# Reading an antibody interface on a DUF424 family protein

The surface covered by this antibody Fv ran from a loop near the target's N terminus, across several strands, to a helix carrying both acidic and hydrophobic side chains. The target was a DUF424 family protein from Nitrososphaerota.

Target sequence: MHVEQNRQSRRLMSEEYAVRKMLYKGSLMVNICDKELLGRTLKEGELEVNISKDYFYEQLMDKEGIIALLKECSIANLVGEKTIENALRLKLASELSIRRIDNVPFLMIFKFTSGY

Starting binder: VH: DVQLQESGPSLVKPSQTLSLTCSVTGDLVADYSWSWIRKFPGNRLEYMGYVYNEDYLFYNPSLKSRISITRDTSKNQYYLDLNSVTTEDTATYYCANGSLRYWGQGTLVTVSA VL: DIVLTQSPATLSVTPGNSVSLSCRASQSVYSYLHWYQQKSHESPRLLIKYASTRVSGIPSRFRGRGRGTRFRLSINSVETEDFGMYFCQQSFAVPYTFGGGTKLEIK

The structures, and every verdict on whether binding rose, fell or held, came from computation rather than measurement. Each candidate was built on the incumbent, the best design up to that point, and compared with it. Binder residues are labelled VH or VL, and all others belong to the target. Numbering is sequential along each chain and follows no antibody scheme.

## VH p.Leu57Trp and VL p.Ser31Asn

Applied to the starting binder, VH p.Leu57Trp and VL p.Ser31Asn yielded a looser predicted binder. VL Ser31 in CDR-L1 had hydrogen-bonded to Glu72 on the helix, whereas asparagine only brushed Ala68. Tryptophan in CDR-H2 grazed Tyr57, just as leucine had. The lost bond was a plausible cause, although neither substitution was tested alone.

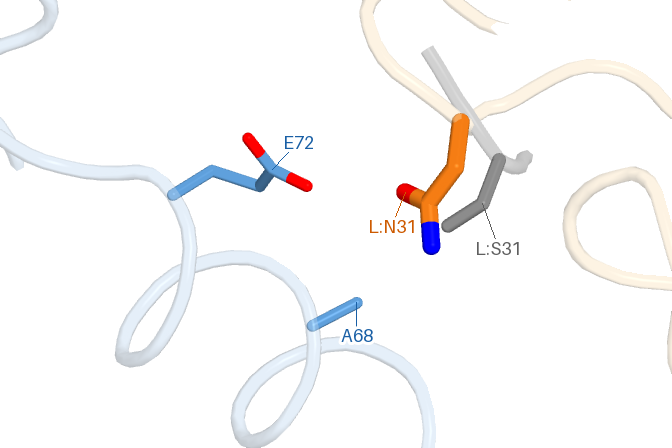
VL p.Ser31Asn near Ala68 and Glu72, with the old side chain gray, the new one orange and target residues blue. In every panel, a dashed line is a polar contact in that particular model; the text goes by what most predictions agree on, which may be fewer bonds.

## VH p.Gly98Ala and VL p.Phe92Leu

With VH p.Gly98Ala and VL p.Phe92Leu in place, the binder was predicted to underperform the incumbent. VL Phe92 in CDR-L3 had rested against Lys21 and Leu28. Leucine kept the packing and backbone hydrogen bond with Lys21 but lost Leu28, suggesting that the ring's reach mattered. VH Ala98 in CDR-H3, like glycine, hardly met Glu15, though its methyl group may have carried a separate cost.

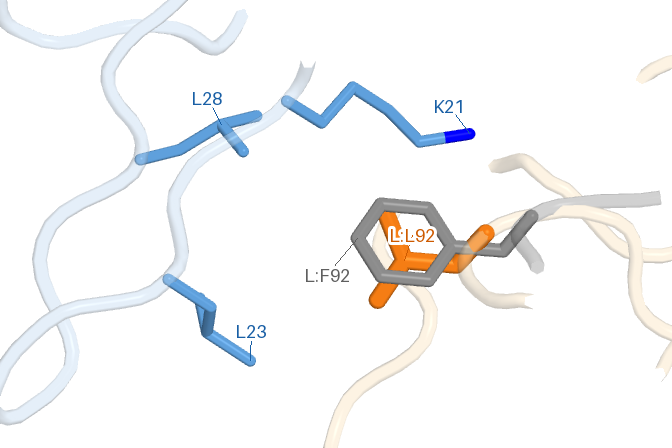
VL p.Phe92Leu with target Lys21, Leu23 and Leu28.

## VH p.Asp31Lys and VL p.Val94Leu

Introduced together, VH p.Asp31Lys and VL p.Val94Leu gave a greatly improved predicted affinity, and this candidate became the incumbent. In CDR-L3, valine had only skimmed Glu58, while the longer leucine packed against Gln59. VH Lys31 in CDR-H1 made only glancing contacts, but a positive charge may have suited nearby Glu15. VH Tyr56 also gained packing with Leu60. This candidate alone could not divide the credit.

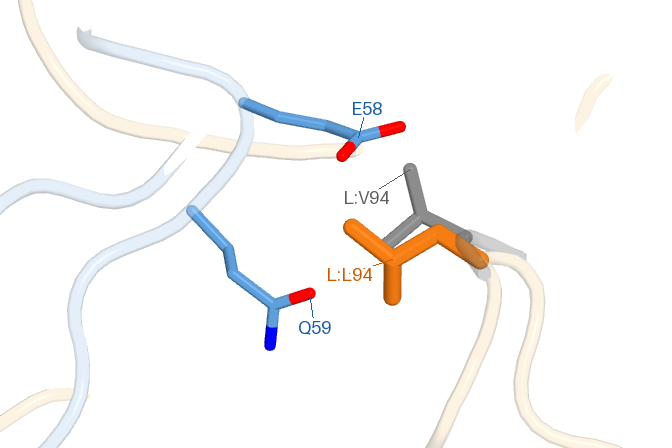
VL p.Val94Leu with target Glu58 and Gln59.

## VH p.Tyr32Lys and VH p.Gly98Ser

VH p.Tyr32Lys and VH p.Gly98Ser yielded a much looser binder in the model. The CDR-H1 tyrosine had lain across Leu12, Met13 and Ser14 of the N-terminal loop, and lysine retained only Met13. VH Asp1 and VH Val2 also lost their hydrogen bonds to Arg10. VH Ser98 gained one to Glu15, but that apparently could not offset a weakened hold on the loop.

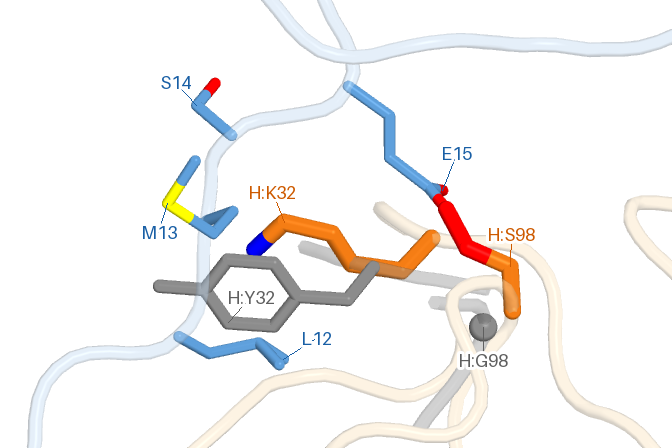
VH p.Tyr32Lys and VH p.Gly98Ser with target Leu12, Met13, Ser14 and Glu15.

## VH p.Asp55Glu

With VH p.Asp55Glu in place, the binder appeared to match the incumbent's predicted affinity and was not carried forward. This CDR-H2 residue hydrogen-bonded to Lys53 through its own backbone, both before and after. Lengthening the side chain by one carbon left that bond intact and added no contact.

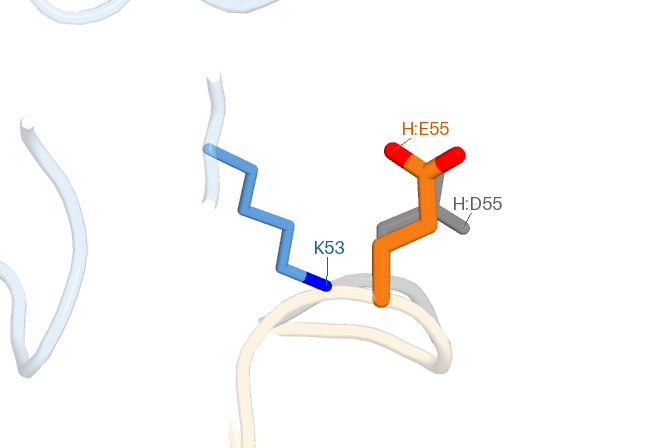
VH p.Asp55Glu with target Lys53.

## VH p.Tyr56His and VL p.Phe92Lys

Introduced into the binder, VH p.Tyr56His and VL p.Phe92Lys severely compromised the computed affinity. VH Tyr56 in CDR-H2 had packed against Leu38, Lys53, Tyr57 and Leu60, and the smaller, more polar histidine kept only Tyr57. VL Lys92 lost Leu28 and scarcely reached Lys21, whose like charge may have repelled it. Two largely hydrophobic patches suffered at once, so either could have dominated.

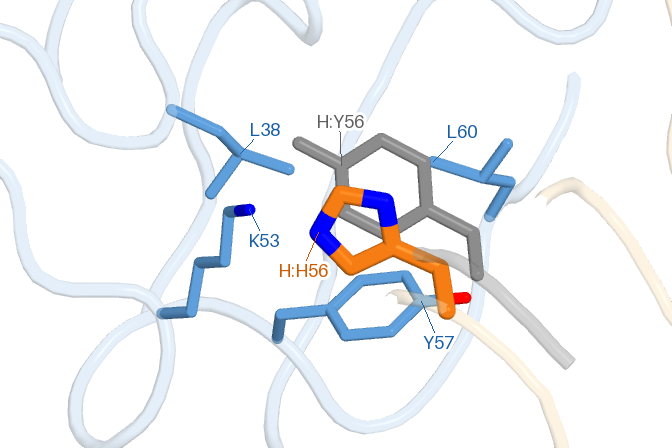
VH p.Tyr56His with target Leu38, Lys53, Tyr57 and Leu60.

## VH p.Lys31Asp and VH p.Asp55Glu

Applied to the incumbent, VH p.Lys31Asp and VH p.Asp55Glu yielded a looser predicted binder. VH Glu55 kept the backbone bond to Lys53 and had been neutral alone, which pointed to the restored aspartate. It brushed Lys35 instead of Ser14 and Glu15, while VH Tyr56 lost Leu60 and VH Tyr102 lost its bond to Arg11. VH Lys31 therefore probably supplied part of the earlier gain.

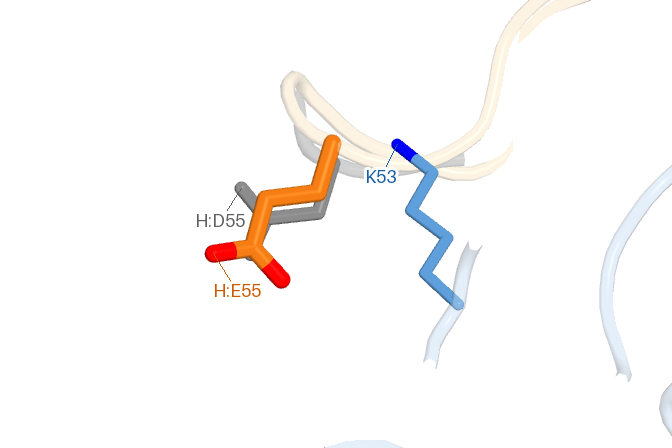
VH p.Asp55Glu with target Lys53.

## VH p.Lys31Arg and VH p.Asp55Glu

With VH p.Lys31Arg and VH p.Asp55Glu in place, the binder was expected to match the incumbent, which stayed. Arginine only grazed Ser14, and VH Glu55 again held Lys53 through its backbone. Since lysine and arginine both fared better than aspartate without a firm contact, VH position 31 probably acted through its charge.

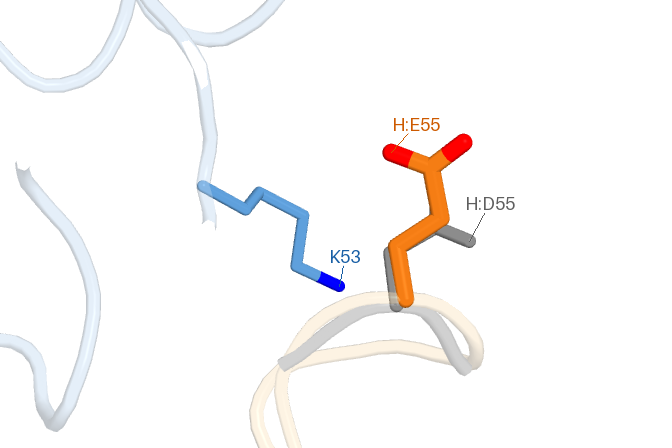
VH p.Asp55Glu with target Lys53.

## VH p.Tyr32Ser

Introduced alone, VH p.Tyr32Ser gave a sharply reduced predicted affinity. Serine lost all the packing against Leu12, Met13 and Ser14, and the bonds from VH Asp1 and VH Val2 to the backbone of Arg10 disappeared again. New contacts from VH Lys31 and VH Tyr50 did not compensate. The tyrosine's broad ring seemed to steady the whole loop, something neither serine nor lysine could do.

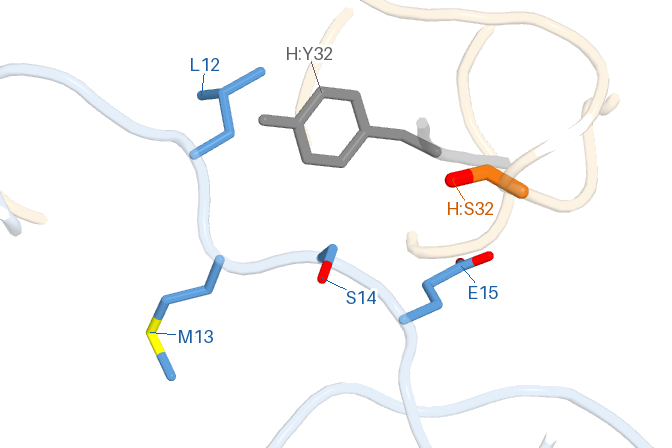
VH p.Tyr32Ser with target Leu12, Met13, Ser14 and Glu15.

## VH p.Tyr52Asn

VH p.Tyr52Asn yielded a binder computed to be equivalent to the incumbent and was not kept. The CDR-H2 tyrosine had hydrogen-bonded to Lys35 and packed against it and Leu60. Asparagine kept Leu60 and bonded to Tyr57 instead. Around it, VH Asn53 gained bonds to Ser14 and Glu15, while VH Tyr50, VH Asp55 and VH Tyr56 each lost a contact. The exchanges apparently balanced.

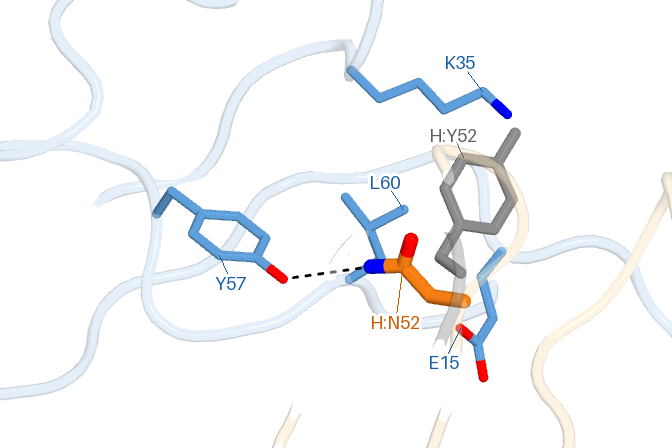
VH p.Tyr52Asn with target Glu15, Lys35, Tyr57 and Leu60.

## VH p.Asp55Tyr

With VH p.Asp55Tyr in place, the binder appeared to equal the incumbent in modelled binding, so aspartate stayed. The backbone bond to Lys53 survived, and the ring found nothing new to pack against. Removing the charge had no evident cost, which suggested that the main chain did the work here.

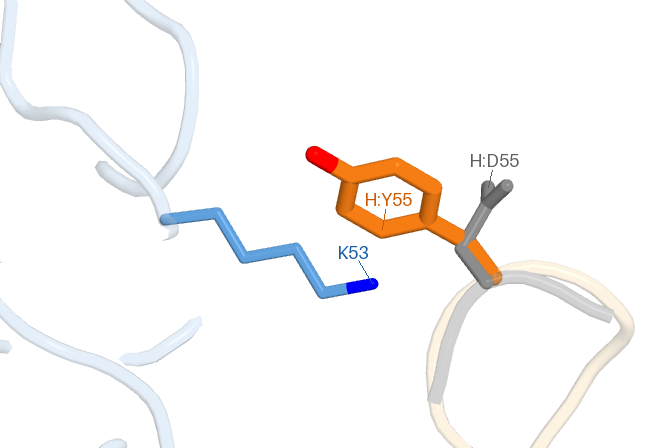
VH p.Asp55Tyr with target Lys53.

## VL p.Phe92Asp and VL p.Tyr96Phe

Introduced into CDR-L3, VL p.Phe92Asp and VL p.Tyr96Phe gave a far poorer predicted affinity. VL Asp92 kept the backbone bond and formed a salt bridge with Lys21, but gave up packing against Lys21 and Leu28. VL Phe96, lacking a hydroxyl, packed against Gln59 instead of hydrogen-bonding to it. Either loss could have mattered, and the salt bridge did not rescue the pair.

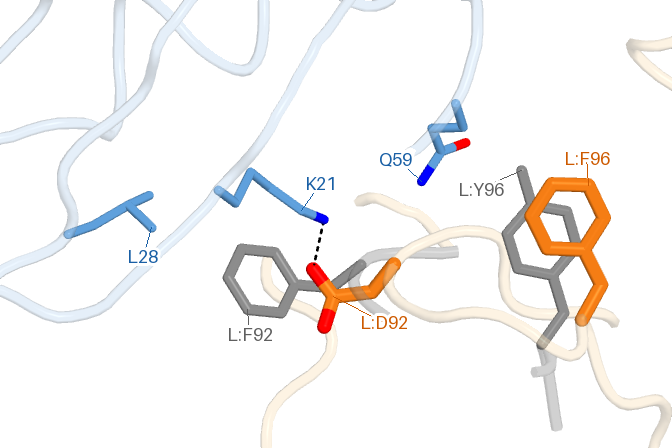
VL p.Phe92Asp and VL p.Tyr96Phe with target Lys21, Leu28 and Gln59.

## VL p.Tyr32Phe

Applied to the incumbent, VL p.Tyr32Phe yielded a tighter predicted binder and was carried forward. The CDR-L1 ring still packed against Ala68 and Leu69 on the helix, but the hydrogen bonds to the backbone of Gly65 and Leu69 were gone. The contacts alone did not explain the gain. Helical backbone groups usually have partners already, so burying a hydroxyl there may have cost more than it returned.

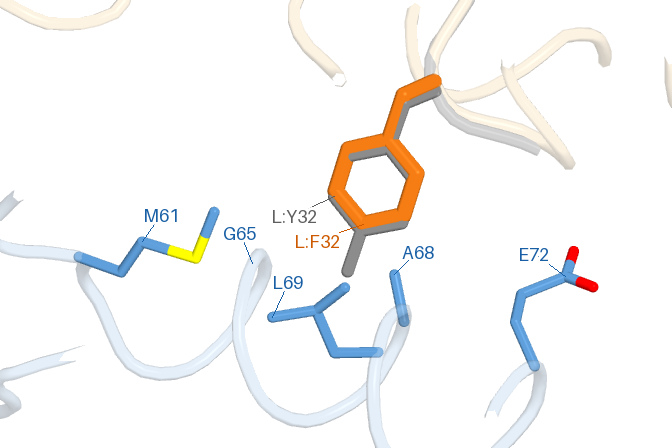
VL p.Tyr32Phe with target Met61, Gly65, Ala68, Leu69 and Glu72.

## VH p.Tyr50Asp and VH p.Tyr52Arg

With VH p.Tyr50Asp and VH p.Tyr52Arg in place, the binder was predicted to match the new incumbent without displacing it. VH Asp50 lost the bond to Tyr57 and had no stable target contact. VH Arg52 kept Leu60, bonded to Ser14 and formed salt bridges with Glu15 and Glu16, but sat close to the like charge of Lys35. Gains and losses in CDR-H2 plausibly cancelled.

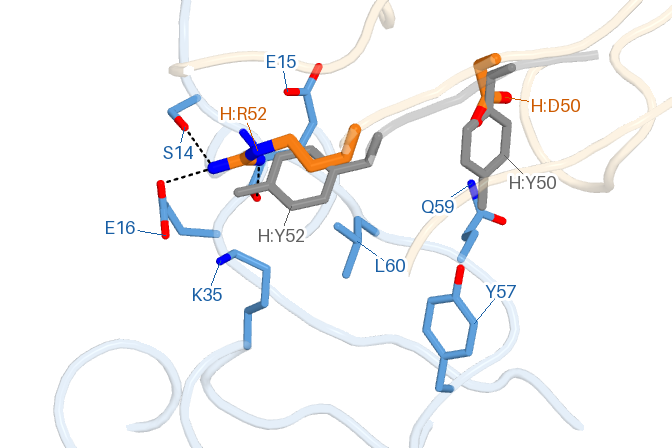
VH p.Tyr50Asp and VH p.Tyr52Arg with target Ser14, Glu15, Glu16, Lys35, Tyr57, Gln59 and Leu60.

## VH p.Tyr56Leu and VL p.Ser56Met

Introduced together, VH p.Tyr56Leu and VL p.Ser56Met conserved the computed affinity, and the incumbent stayed. VH Leu56 lost Lys53 but kept Leu38, Tyr57 and Leu60, more than histidine had managed. That patch seemed to need hydrophobic bulk, with or without a ring. In CDR-L2, VL Ser56 had merely brushed Gln8, and methionine made no lasting contact.

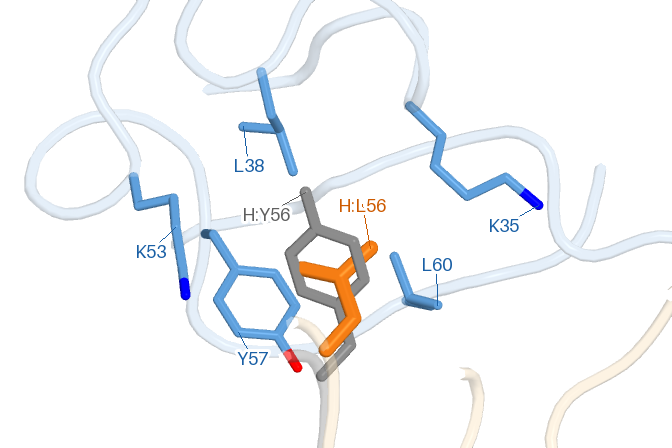
VH p.Tyr56Leu with target Lys35, Leu38, Lys53, Tyr57 and Leu60.

## VH p.Asp55Glu and VL p.Phe32His

VH p.Asp55Glu and VL p.Phe32His yielded a binder predicted to be equivalent to the incumbent and were not adopted. VH Glu55 kept its usual bond to Lys53. VL His32 retained Leu69, lost Ala68 and hydrogen-bonded to Glu72, while the framework residue VL Arg67 lost its salt bridge to that glutamate. A polar ring thus seemed tolerable here, perhaps because it found a side-chain partner.

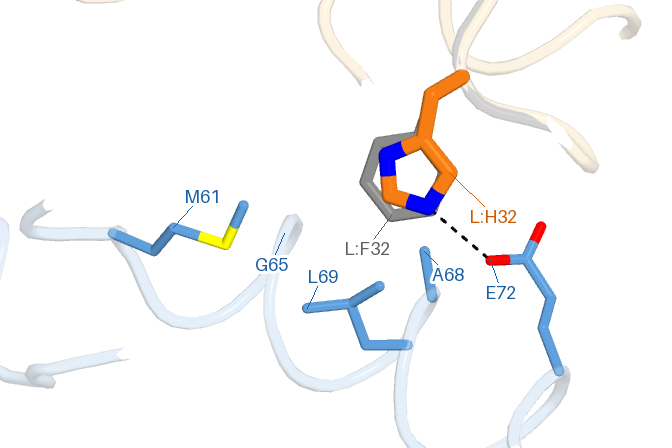
VL p.Phe32His with target Met61, Gly65, Ala68, Leu69 and Glu72.

## What the predictions favored

The best design carried VH p.Asp31Lys, VL p.Val94Leu and VL p.Tyr32Phe. It was predicted to bind far better than the starting Fv, with a confidently modelled interface.

Final binder: VH: DVQLQESGPSLVKPSQTLSLTCSVTGDLVAKYSWSWIRKFPGNRLEYMGYVYNEDYLFYNPSLKSRISITRDTSKNQYYLDLNSVTTEDTATYYCANGSLRYWGQGTLVTVSA VL: DIVLTQSPATLSVTPGNSVSLSCRASQSVYSFLHWYQQKSHESPRLLIKYASTRVSGIPSRFRGRGRGTRFRLSINSVETEDFGMYFCQQSFALPYTFGGGTKLEIK

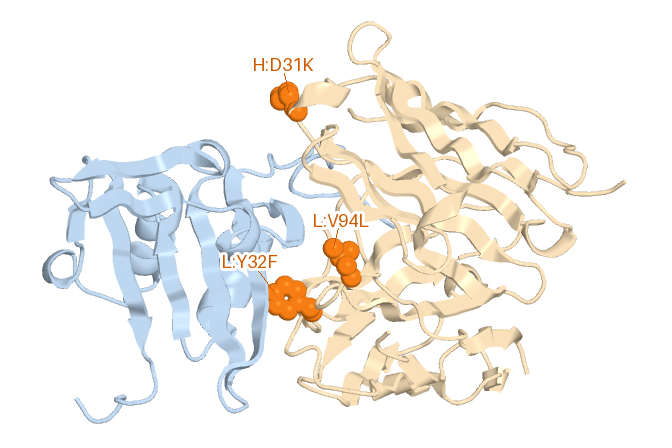
The whole final complex, with the target pale blue, the binder pale orange and side chains that differ from the start as orange spheres.

Along the N-terminal loop, the predictions favored the broad ring of VH Tyr32 over Leu12 to Ser14, backed by VH Asp1, VH Val2 and VH Tyr102 around Arg10, and a positive charge at VH 31. In CDR-H2 they favored hydrophobic bulk at VH 56 against Leu38, Tyr57 and Leu60, while VH 52 and VH 55 tolerated very different side chains.

On the light chain, they favored a ring without a hydroxyl at VL 32 against Leu69, with VL Ser31 bonding to Glu72. The preferred CDR-L3 had phenylalanine at VL 92 spanning Lys21 and Leu28, and leucine at VL 94 and tyrosine at VL 96 meeting Gln59. The preferences at VL 31, VL 92, VL 94, VL 96 and VH 56 came only from paired substitutions and were less certain.

The predictions argued against removing the ring at VH 32, placing aspartate at VH 31, or giving up the Leu28 packing for a charged side chain. Extra hydrogen bonds and salt bridges were not enough in themselves, and the favored designs kept the target's hydrophobic patches covered.